Editing a nanobody against ribonuclease VapC

The target was ribonuclease VapC from an unclassified member of the Acidobacteriota. Its binding site was mostly helical, with a hydrophobic surface that included leucines, valines and phenylalanine, interspersed with charged and polar side chains.

Target sequence: MTFLDTGFLFALVSKKDAHHARVVEVFRTFKNLRLADHLLTTNHVIAETITLTLKVGHAEAARVGEQLYAEKLARIHWASPDEERAAFAYFKRHQDQTYSFVDCLSFVVMEKLGLNEALAVDSDFTHRFTARPGPLRR

Starting nanobody: QVQLQESGGGLVQAGGSLRLSCAASGSISGFDVVGWYRQAPGKQREFVAISEDGSTSYAGSVKGRFTISRDNAKNTVYLQMNSLEPEDTAVYYCNVLEFIIFYWGQGTQVTVSA

Predicted structure:
């Protein structure tokens, strides 16, 4: 089971995103036919993805939300109040990092469920997890 | 919803050619990525070819012999396979990215005899 992050999803939707080709290539490496059986995301990632996709267009934002809520790409983990409170505590403790609240929730959920790998494009996940494809190299 | 059906597989002698077709039930003019993968008996599925916005990429083992193309008017993706070798024997699958969802075809068998 692999966690699906907002940055990966937005890169899939936006062909102009610097990571677009890289996230498409991640599917070249999949050994299984049914991605939705192997991917997990949260309701907070979905909300963040819909919001960011407004930069592409309202039709695209609606379409991405429709497909994500239908669980066509990933299973949805609906965050509990306790998980949200833990995410906020994590957010407050890591003042030295630029983690978003949604990232902190993702970390709490991944740790709780024993997930070690994420489909993500930025470095925030690489501190504790393996990210595919991860940040761009310089 | 996209459904994919491959055709054009079969038995061919080494050095021969085959053209695989993949018919999509939806419009592929709106699809971002199309590709071909193959799986030999007892092996993992491996990448063969991918096409996005006029850009193509091939596995090293097929480069120069295989060509991916598409016909948007026919909603069809093709794989032209030339100079076939026994190592090309596999079930071939087409793949399409519709927005954020990848769809897979059911597969077509290609068998290359020595």
């Amino acid at each position: 089971m692999t966690f699906l992050d907002t940055g990966f999803l937005f890169a899939l939707v936006s062909k102009k995103d610097a990571h677009h080709a890289r996230v498409v290539e991640v599917f070249r490496t999949f050994k299984n036919l049914r991605l939705a059986d192997h991917l997990l995301t949260t309701n907070h990632v979905i909300a963040e993805t819909i919001t960011l996709t407004l930069k592409v267009g309202h039709a695209e934002a609606a379409r991405v939300g429709e497909q994500l809520y239908a669980e066509k790409l990933a299973r949805i983990h609906w965050a509990s109040p306790d998980e949200e409170r833990a995410a906020f505590a994590y957010f407050k403790r890591h003042q030295d990092q630029t983690y978003s609240f949604v990232d902190c929730l993702s970390f709490v959920v991944m740790e709780k469920l024993g997930l070690n790998e994420a489909l993500a494009v930025d470095s925030d996940f690489t501190h504790r997890f393996t990210a595919r494809p991860g940040p761009l190299r310089r | 919803q996209v459904q994919l059906q491959e055709s054009g597989g079969g038995l061919v002698q080494a050095g021969g050619s085959l053209r695989l077709s993949c018919a999509a039930s939806g419009s592929i003019s709106g699809f971002d990525v199309v590709g071909w993968y193959r799986q030999a008996p007892g092996k993992q599925r491996e990448f063969v070819a991918i096409s996005e916005d006029g850009s193509t990429s091939y596995a090293g083992s097929v480069k120069g012999r295989f060509t991916i193309s598409r016909d948007n008017a026919k909603n069809t993706v093709y794989l032209q396979m030339n100079s076939l070798e026994p190592e090309d024997t596999a079930v071939y699958y087409c793949n399409v990215l519709e927005f954020i969802i990848f769809y897979w075809g059911q597969g077509t068998q290609v068998t290359v005899s020595a």

All structures and changes in binding here were computed from modelled complexes, and none was measured. Numbering runs sequentially along each chain and follows no antibody scheme.

At the start, the binder's CDR3 laid Phe99, Ile100, Ile101 and Phe102 across the site, while Asp32 in CDR1 and Asp53 in CDR2 formed salt bridges with target Lys15. Each step was made on the current lead, meaning the best design up to that point, and compared with it.

1. Phenylalanine in place of Asp32, glycine in place of Ser57 and arginine in place of Phe102 were expected to hurt. The variant could not be placed reliably on the target, and the starting design stayed. Removing the acid paired with target Lys15 may have contributed, as may bringing a charge to target Phe27 and Leu35, where the binder's Phe102 had rested.

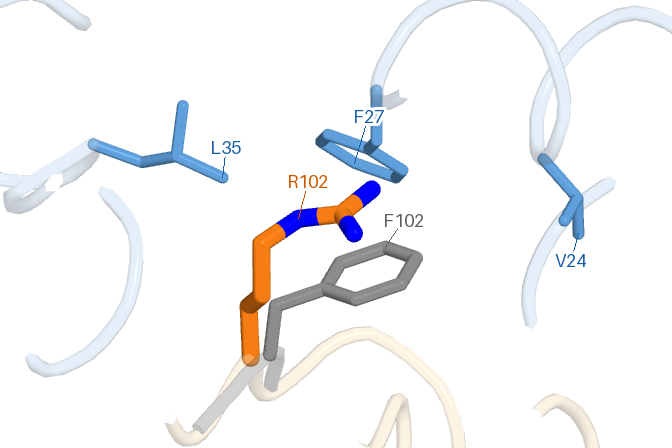
Arginine in place of Phe102, overlaid on the earlier pose near target Val24, Phe27 and Leu35, with the old side chain gray, the new one orange and target residues blue. Each close-up shows one of several predicted models, with close polar atoms joined by dashes; the discussion ignores those that don't recur across predictions.

2. With threonine in place of Glu52, arginine in place of Ser55 and serine in place of Thr56, all in CDR2, predicted binding was stronger. Glu52 had hydrogen-bonded to target His20, whereas Thr52 bonded to target Glu25 and lay against Val24 and Arg28, a setting suited to its hydroxyl and methyl groups. Position 55, previously without a steady contact, formed a salt bridge with target Glu25, though it also pressed against the like-charged Arg28. Ser56 only grazed that arginine, and the binder's Phe47 left it as the pose shifted. This became the current lead.

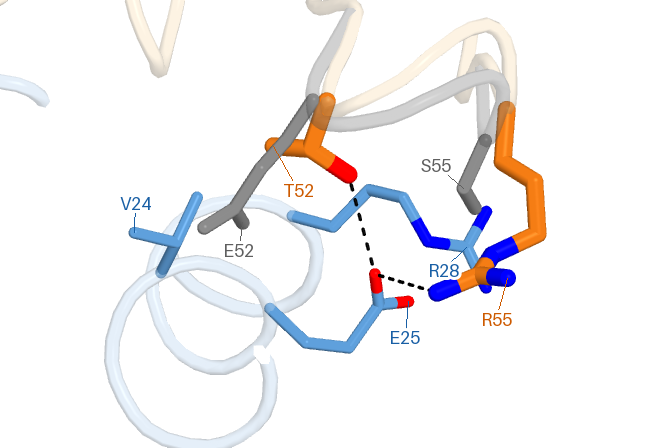
Threonine in place of Glu52 and arginine in place of Ser55, with the old binder overlaid on the new pose, near target Val24, Glu25 and Arg28.

3. Glutamate in place of Val33, methionine in place of Glu98 and isoleucine in place of Phe99 were computed to be highly unfavorable. No dependable complex emerged, and the edits were dropped. In the current lead, Val33 touched target Phe27, Glu98 paired with target Arg63, and Phe99 covered target Val13, Glu60, Arg63 and Val64. An acid beside a hydrophobic ring and a lost salt bridge were both plausible costs.

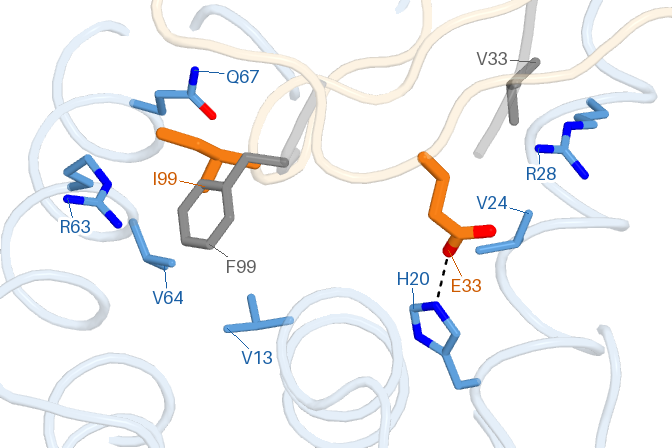
Isoleucine in place of Phe99 and glutamate in place of Val33, with target Val13, Val24, Arg63 and Val64.

4. A variant with aspartate in place of Thr52 and leucine in place of Phe102 was expected to be a weaker binder. Its placement was uncertain, and it was set aside. Aspartate may have repelled target Glu25, the threonine's hydrogen-bond partner, while leucine may have covered target Phe27 and Leu35 less fully than the ring had.

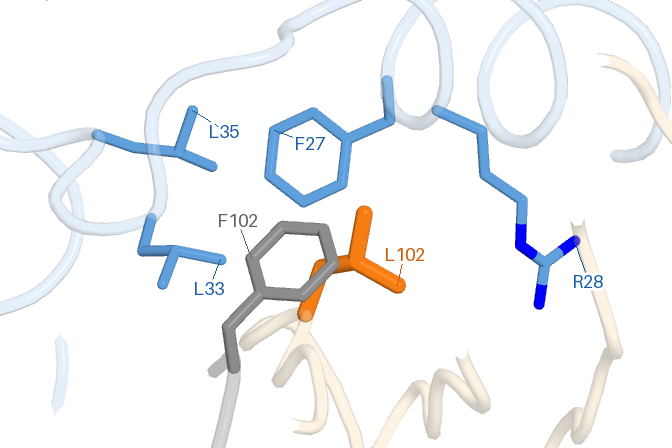
Leucine in place of Phe102, with target Phe27, Arg28, Leu33 and Leu35.

5. Threonine in place of Ser56, leucine in place of Ile100 and aspartate in place of Ile101 weakened predicted binding. They yielded no trustworthy arrangement and were not kept. Ile100 had nestled among target Leu12, Val64, Gln67, Leu68 and Leu73, where different branching might have fitted poorly. Ile101 had leaned on target Gln67 and Lys72, and an aspartate there may have been costly to shield from water.

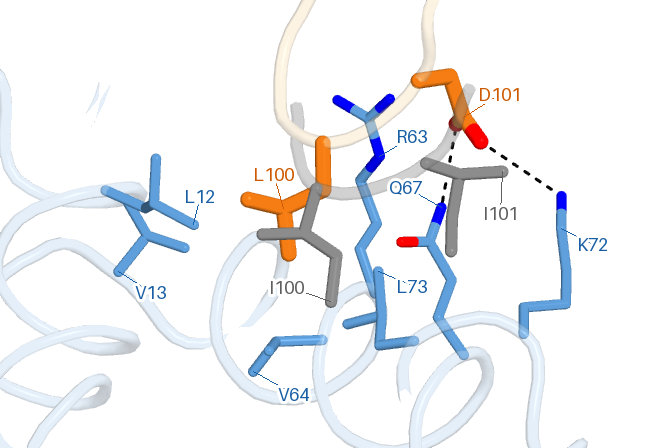
Leucine in place of Ile100 and aspartate in place of Ile101, with target Leu12, Val64, Gln67, Lys72 and Leu73.

6. Glycine in place of Ser29, glycine in place of Arg55 and glutamine in place of Phe99 were expected to help. Gln99 gave up the ring's broad contact but stayed against target Val13 and hydrogen-bonded to its backbone. Gly55 sacrificed the salt bridge to target Glu25 yet removed a positive charge beside Arg28. That perhaps let CDR2 settle, since new hydrogen bonds joined Thr52 to target Arg28 and the Gly54 backbone to target Glu25. Ser29 had had little contact to lose. All three edits were carried forward.

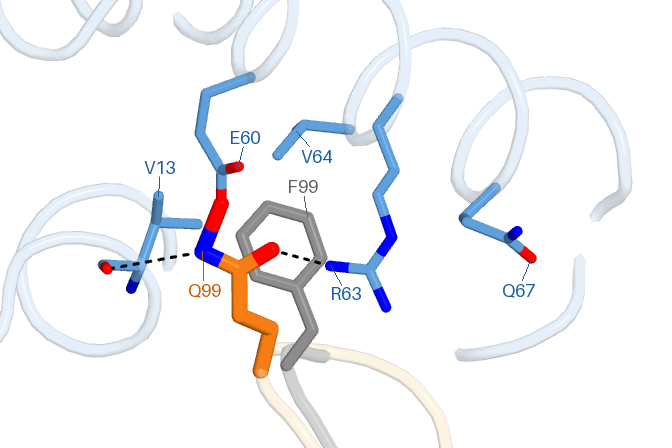
Glutamine in place of Phe99, with target Val13, Glu60, Arg63 and Val64.

7. Aspartate in place of Ser57 and threonine in place of Ile101 were computed to be favorable. At position 57, a hydrogen bond to target Arg28 became a salt bridge. Thr101 still lay against target Gln67 and added a hydrogen bond that isoleucine's side chain could not make. Meanwhile, Gln99 lost its bond to the target Val13 backbone and gained contact with Val64. Either new polar pairing could have explained the gain, and this design became the current lead.

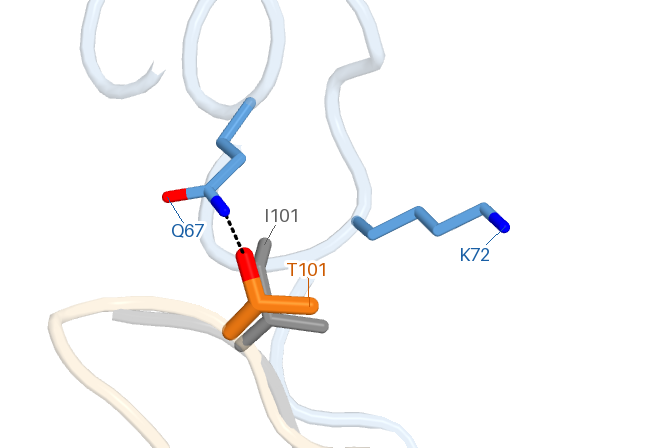
Threonine in place of Ile101, with target Gln67 and Lys72.

8. With leucine in place of Asp32, isoleucine in place of Val33 and leucine in place of Asn95, predicted binding was weaker. Each found something to touch on the target: Leu32 met Leu12, His20 and Val24, Ile33 met Phe27, and Leu95 met Leu33. However, Asp32's salt bridge to target Lys15 and hydrogen bond to His20 vanished, and the binder's Asp57 switched from target Arg28 to Lys31. The extra hydrophobic contact apparently did not repay these changes, so the current lead stood.

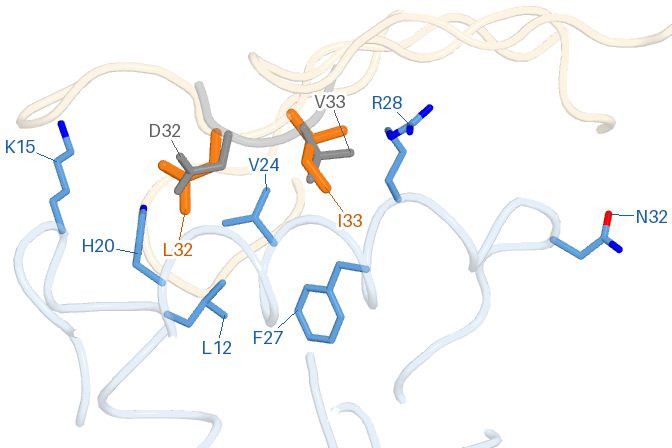
Leucine in place of Asp32 and isoleucine in place of Val33, with target Leu12, Lys15, His20, Val24 and Phe27.

9. Proline in place of Gly30, threonine in place of Asp32 and asparagine in place of Tyr103 were expected to hurt badly. None of the new residues held a steady contact. Gly30 and Tyr103 had only brushed the target, so losing Asp32's interactions was a likelier cause, though proline may also have distorted CDR1. In CDR3, Gln99 left target Val64 and Thr101 lost its hydrogen bond to target Gln67. The variant was discarded.

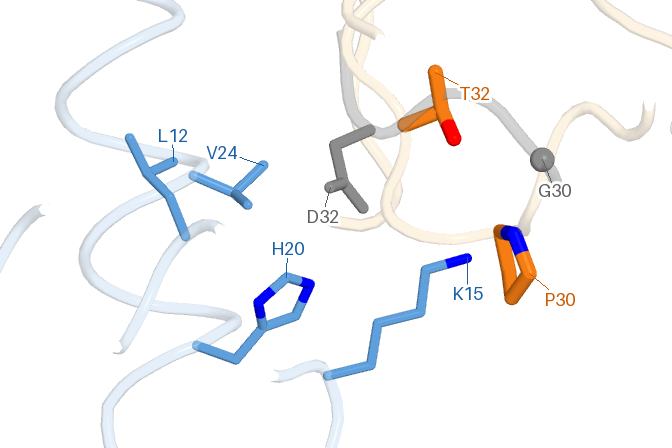
Threonine in place of Asp32 and proline in place of Gly30, with target Leu12, Lys15, His20 and Val24.

10. Glutamate in place of Gly54, leucine in place of Gln99 and isoleucine in place of Thr101 made predicted binding much weaker. Leu99 lay along target Glu60, Arg63 and Val64, and Ile101 along target Gln67, Lys72 and Leu73. But the hydrogen bonds from Thr101 to target Gln67 and from the Gly54 backbone to target Glu25 were gone, and Glu54 scarcely reached target Ala21. Wider packing again seemed a poor exchange for polar bonds, and the edits were dropped.

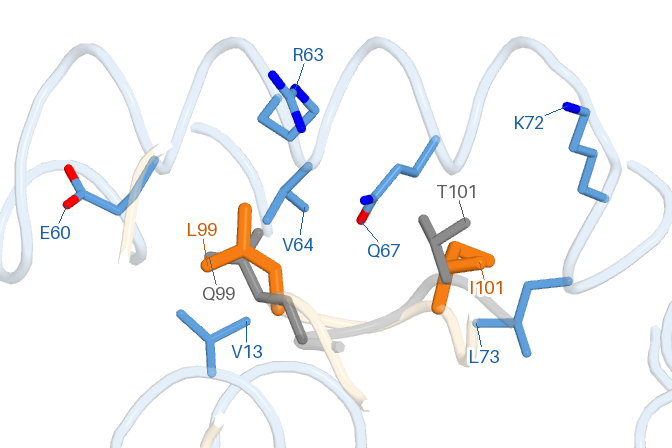
Leucine in place of Gln99 and isoleucine in place of Thr101, with target Val13, Arg63, Val64, Gln67 and Lys72.

11. Tyrosine in place of Gly30 and serine in place of Asp32 were computed to be unfavorable. Tyr30 rested against target Lys15, which glycine had hardly touched, but Ser32 kept only the contact with target Val24. Neither neutral residue replaced the salt bridge to target Lys15 or the hydrogen bond to His20, which probably outweighed new packing elsewhere on target Phe27. The current lead was unchanged.

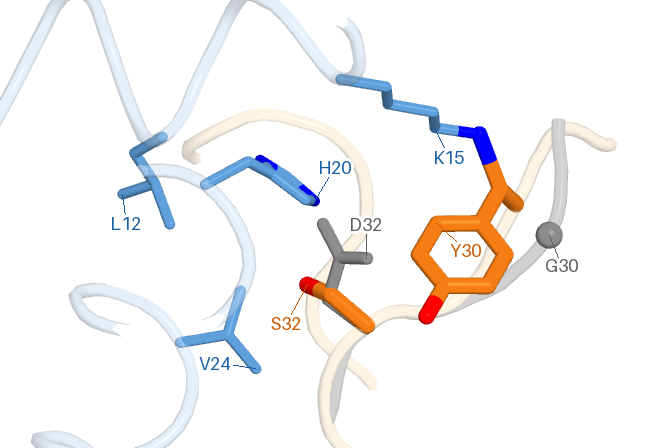
Serine in place of Asp32 and tyrosine in place of Gly30, with target Leu12, Lys15, His20 and Val24.

12. The design with glycine in place of Leu97 and aspartate in place of Phe102 was expected to be a far weaker binder. It had no reliable docking geometry and was not kept. Phe102 had sat against target Phe27, Asn32 and Leu35, a largely nonpolar patch presumably ill suited to a small acid. Leu97 had only skimmed target Leu12 and Phe27, but glycine may have loosened CDR3.

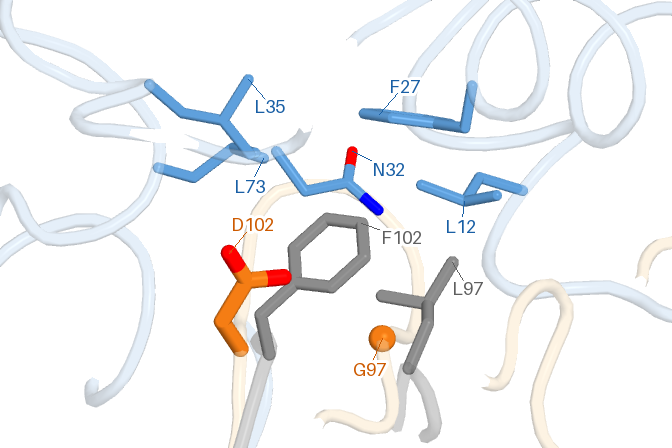
Aspartate in place of Phe102 and glycine in place of Leu97, overlaid on the earlier pose near target Leu12, Phe27, Asn32 and Leu35.

13. Tyrosine in place of Gly54, asparagine in place of Gly55 and lysine in place of Ile100 were expected to hurt severely. The binding mode was unresolved, and the edits were abandoned. Lysine would probably have buried a charge where Ile100 met target Leu12, Val64, Gln67 and Leu68. The larger CDR2 residues might also have crowded target Glu25 and Arg28.

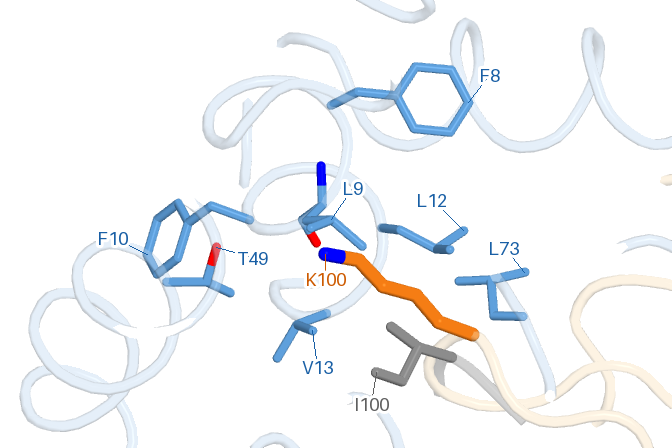
Lysine in place of Ile100, overlaid on the earlier pose near target Leu9, Leu12, Val13 and Leu73.

14. With glycine in place of Asp53, glycine in place of Ser56 and aspartate in place of Phe102, predicted binding was far weaker. The variant could not be positioned with confidence and was passed over. Asp53 and Ser56 had made only glancing contact with target Glu25 and Arg28, respectively. Suspicion therefore fell again on the acid at position 102, although a run of glycines could have made CDR2 too flexible.

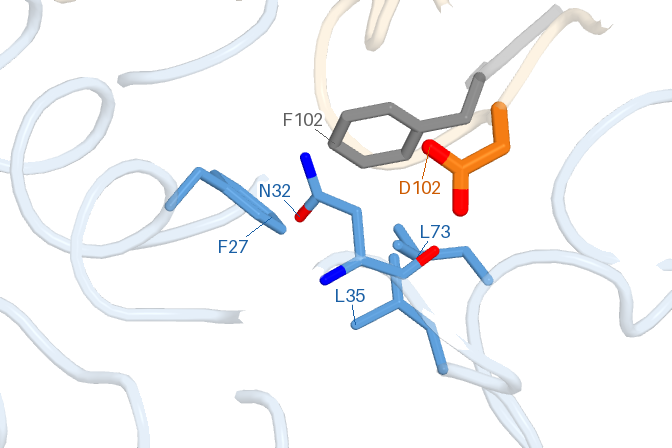
Aspartate in place of Phe102, overlaid on the earlier pose near target Phe27, Asn32, Leu35 and Leu73.

15. Isoleucine in place of Gln99 and serine in place of Phe102 were computed to be strongly unfavorable. No convincing complex was found, and the current lead stayed. Serine was probably too small and polar to cover target Phe27 and Leu35, and branched isoleucine may have fitted less well than glutamine beside target Val13 and Val64.

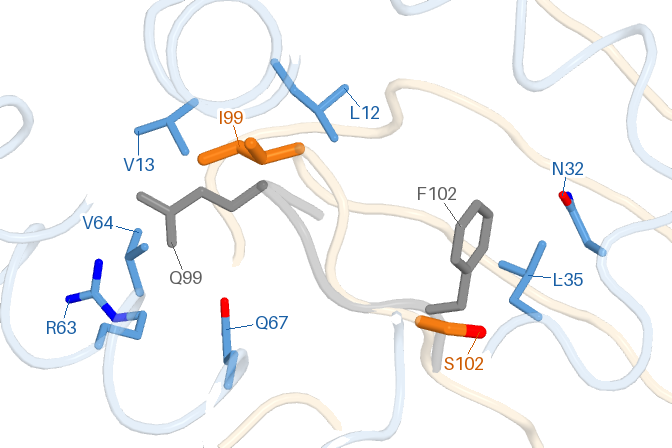
Isoleucine in place of Gln99 and serine in place of Phe102, overlaid on the earlier pose near target Val13, Asn32, Leu35 and Val64.

The best design overall came from step 7 and carried Gly29, Thr52, Gly55, Ser56, Asp57, Gln99 and Thr101. Its interface was modelled with confidence, and its predicted binding was far stronger than that of the start.

Final nanobody: QVQLQESGGGLVQAGGSLRLSCAASGSIGGFDVVGWYRQAPGKQREFVAISTDGGSDYAGSVKGRFTISRDNAKNTVYLQMNSLEPEDTAVYYCNVLEQITFYWGQGTQVTVSA

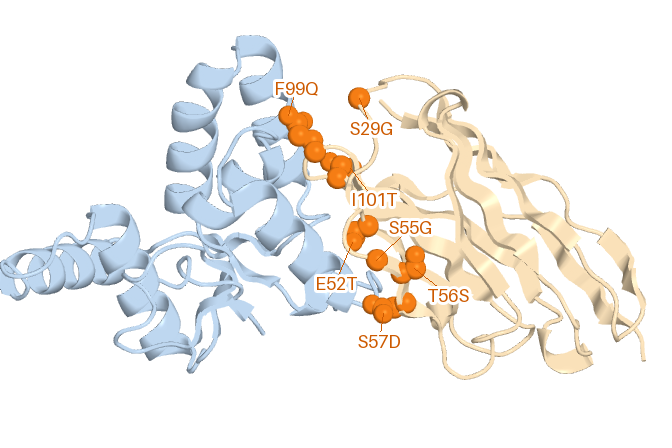
The whole final complex, with the target pale blue, the binder pale orange and side chains that differ from the start as orange spheres.

Because edits always came in groups, the preferences at single positions remained inferences. The predictions favored a hydrophobic core in CDR3, with Ile100 against target Leu12, Val64 and Leu68, and aromatic Phe102 against target Phe27 and Leu35. Framework residues Tyr37, Arg45 and Phe47 supported it along the target loop from Lys31 to Leu33.

Around that core, they favored matched polar partners: Asp32 for target Lys15 and His20, Thr52 for target Glu25 and Arg28, Asp57 for target Arg28, and Thr101 for target Gln67. Glutamine suited binder position 99, beside target Val13, and glycines suited positions 54 and 55, where the backbone approached target Glu25. The predictions argued against charge at binder positions 100 or 102, a smaller residue at 102, a neutral residue at 32, and trading the surrounding hydrogen bonds and salt bridges for more hydrophobic contact.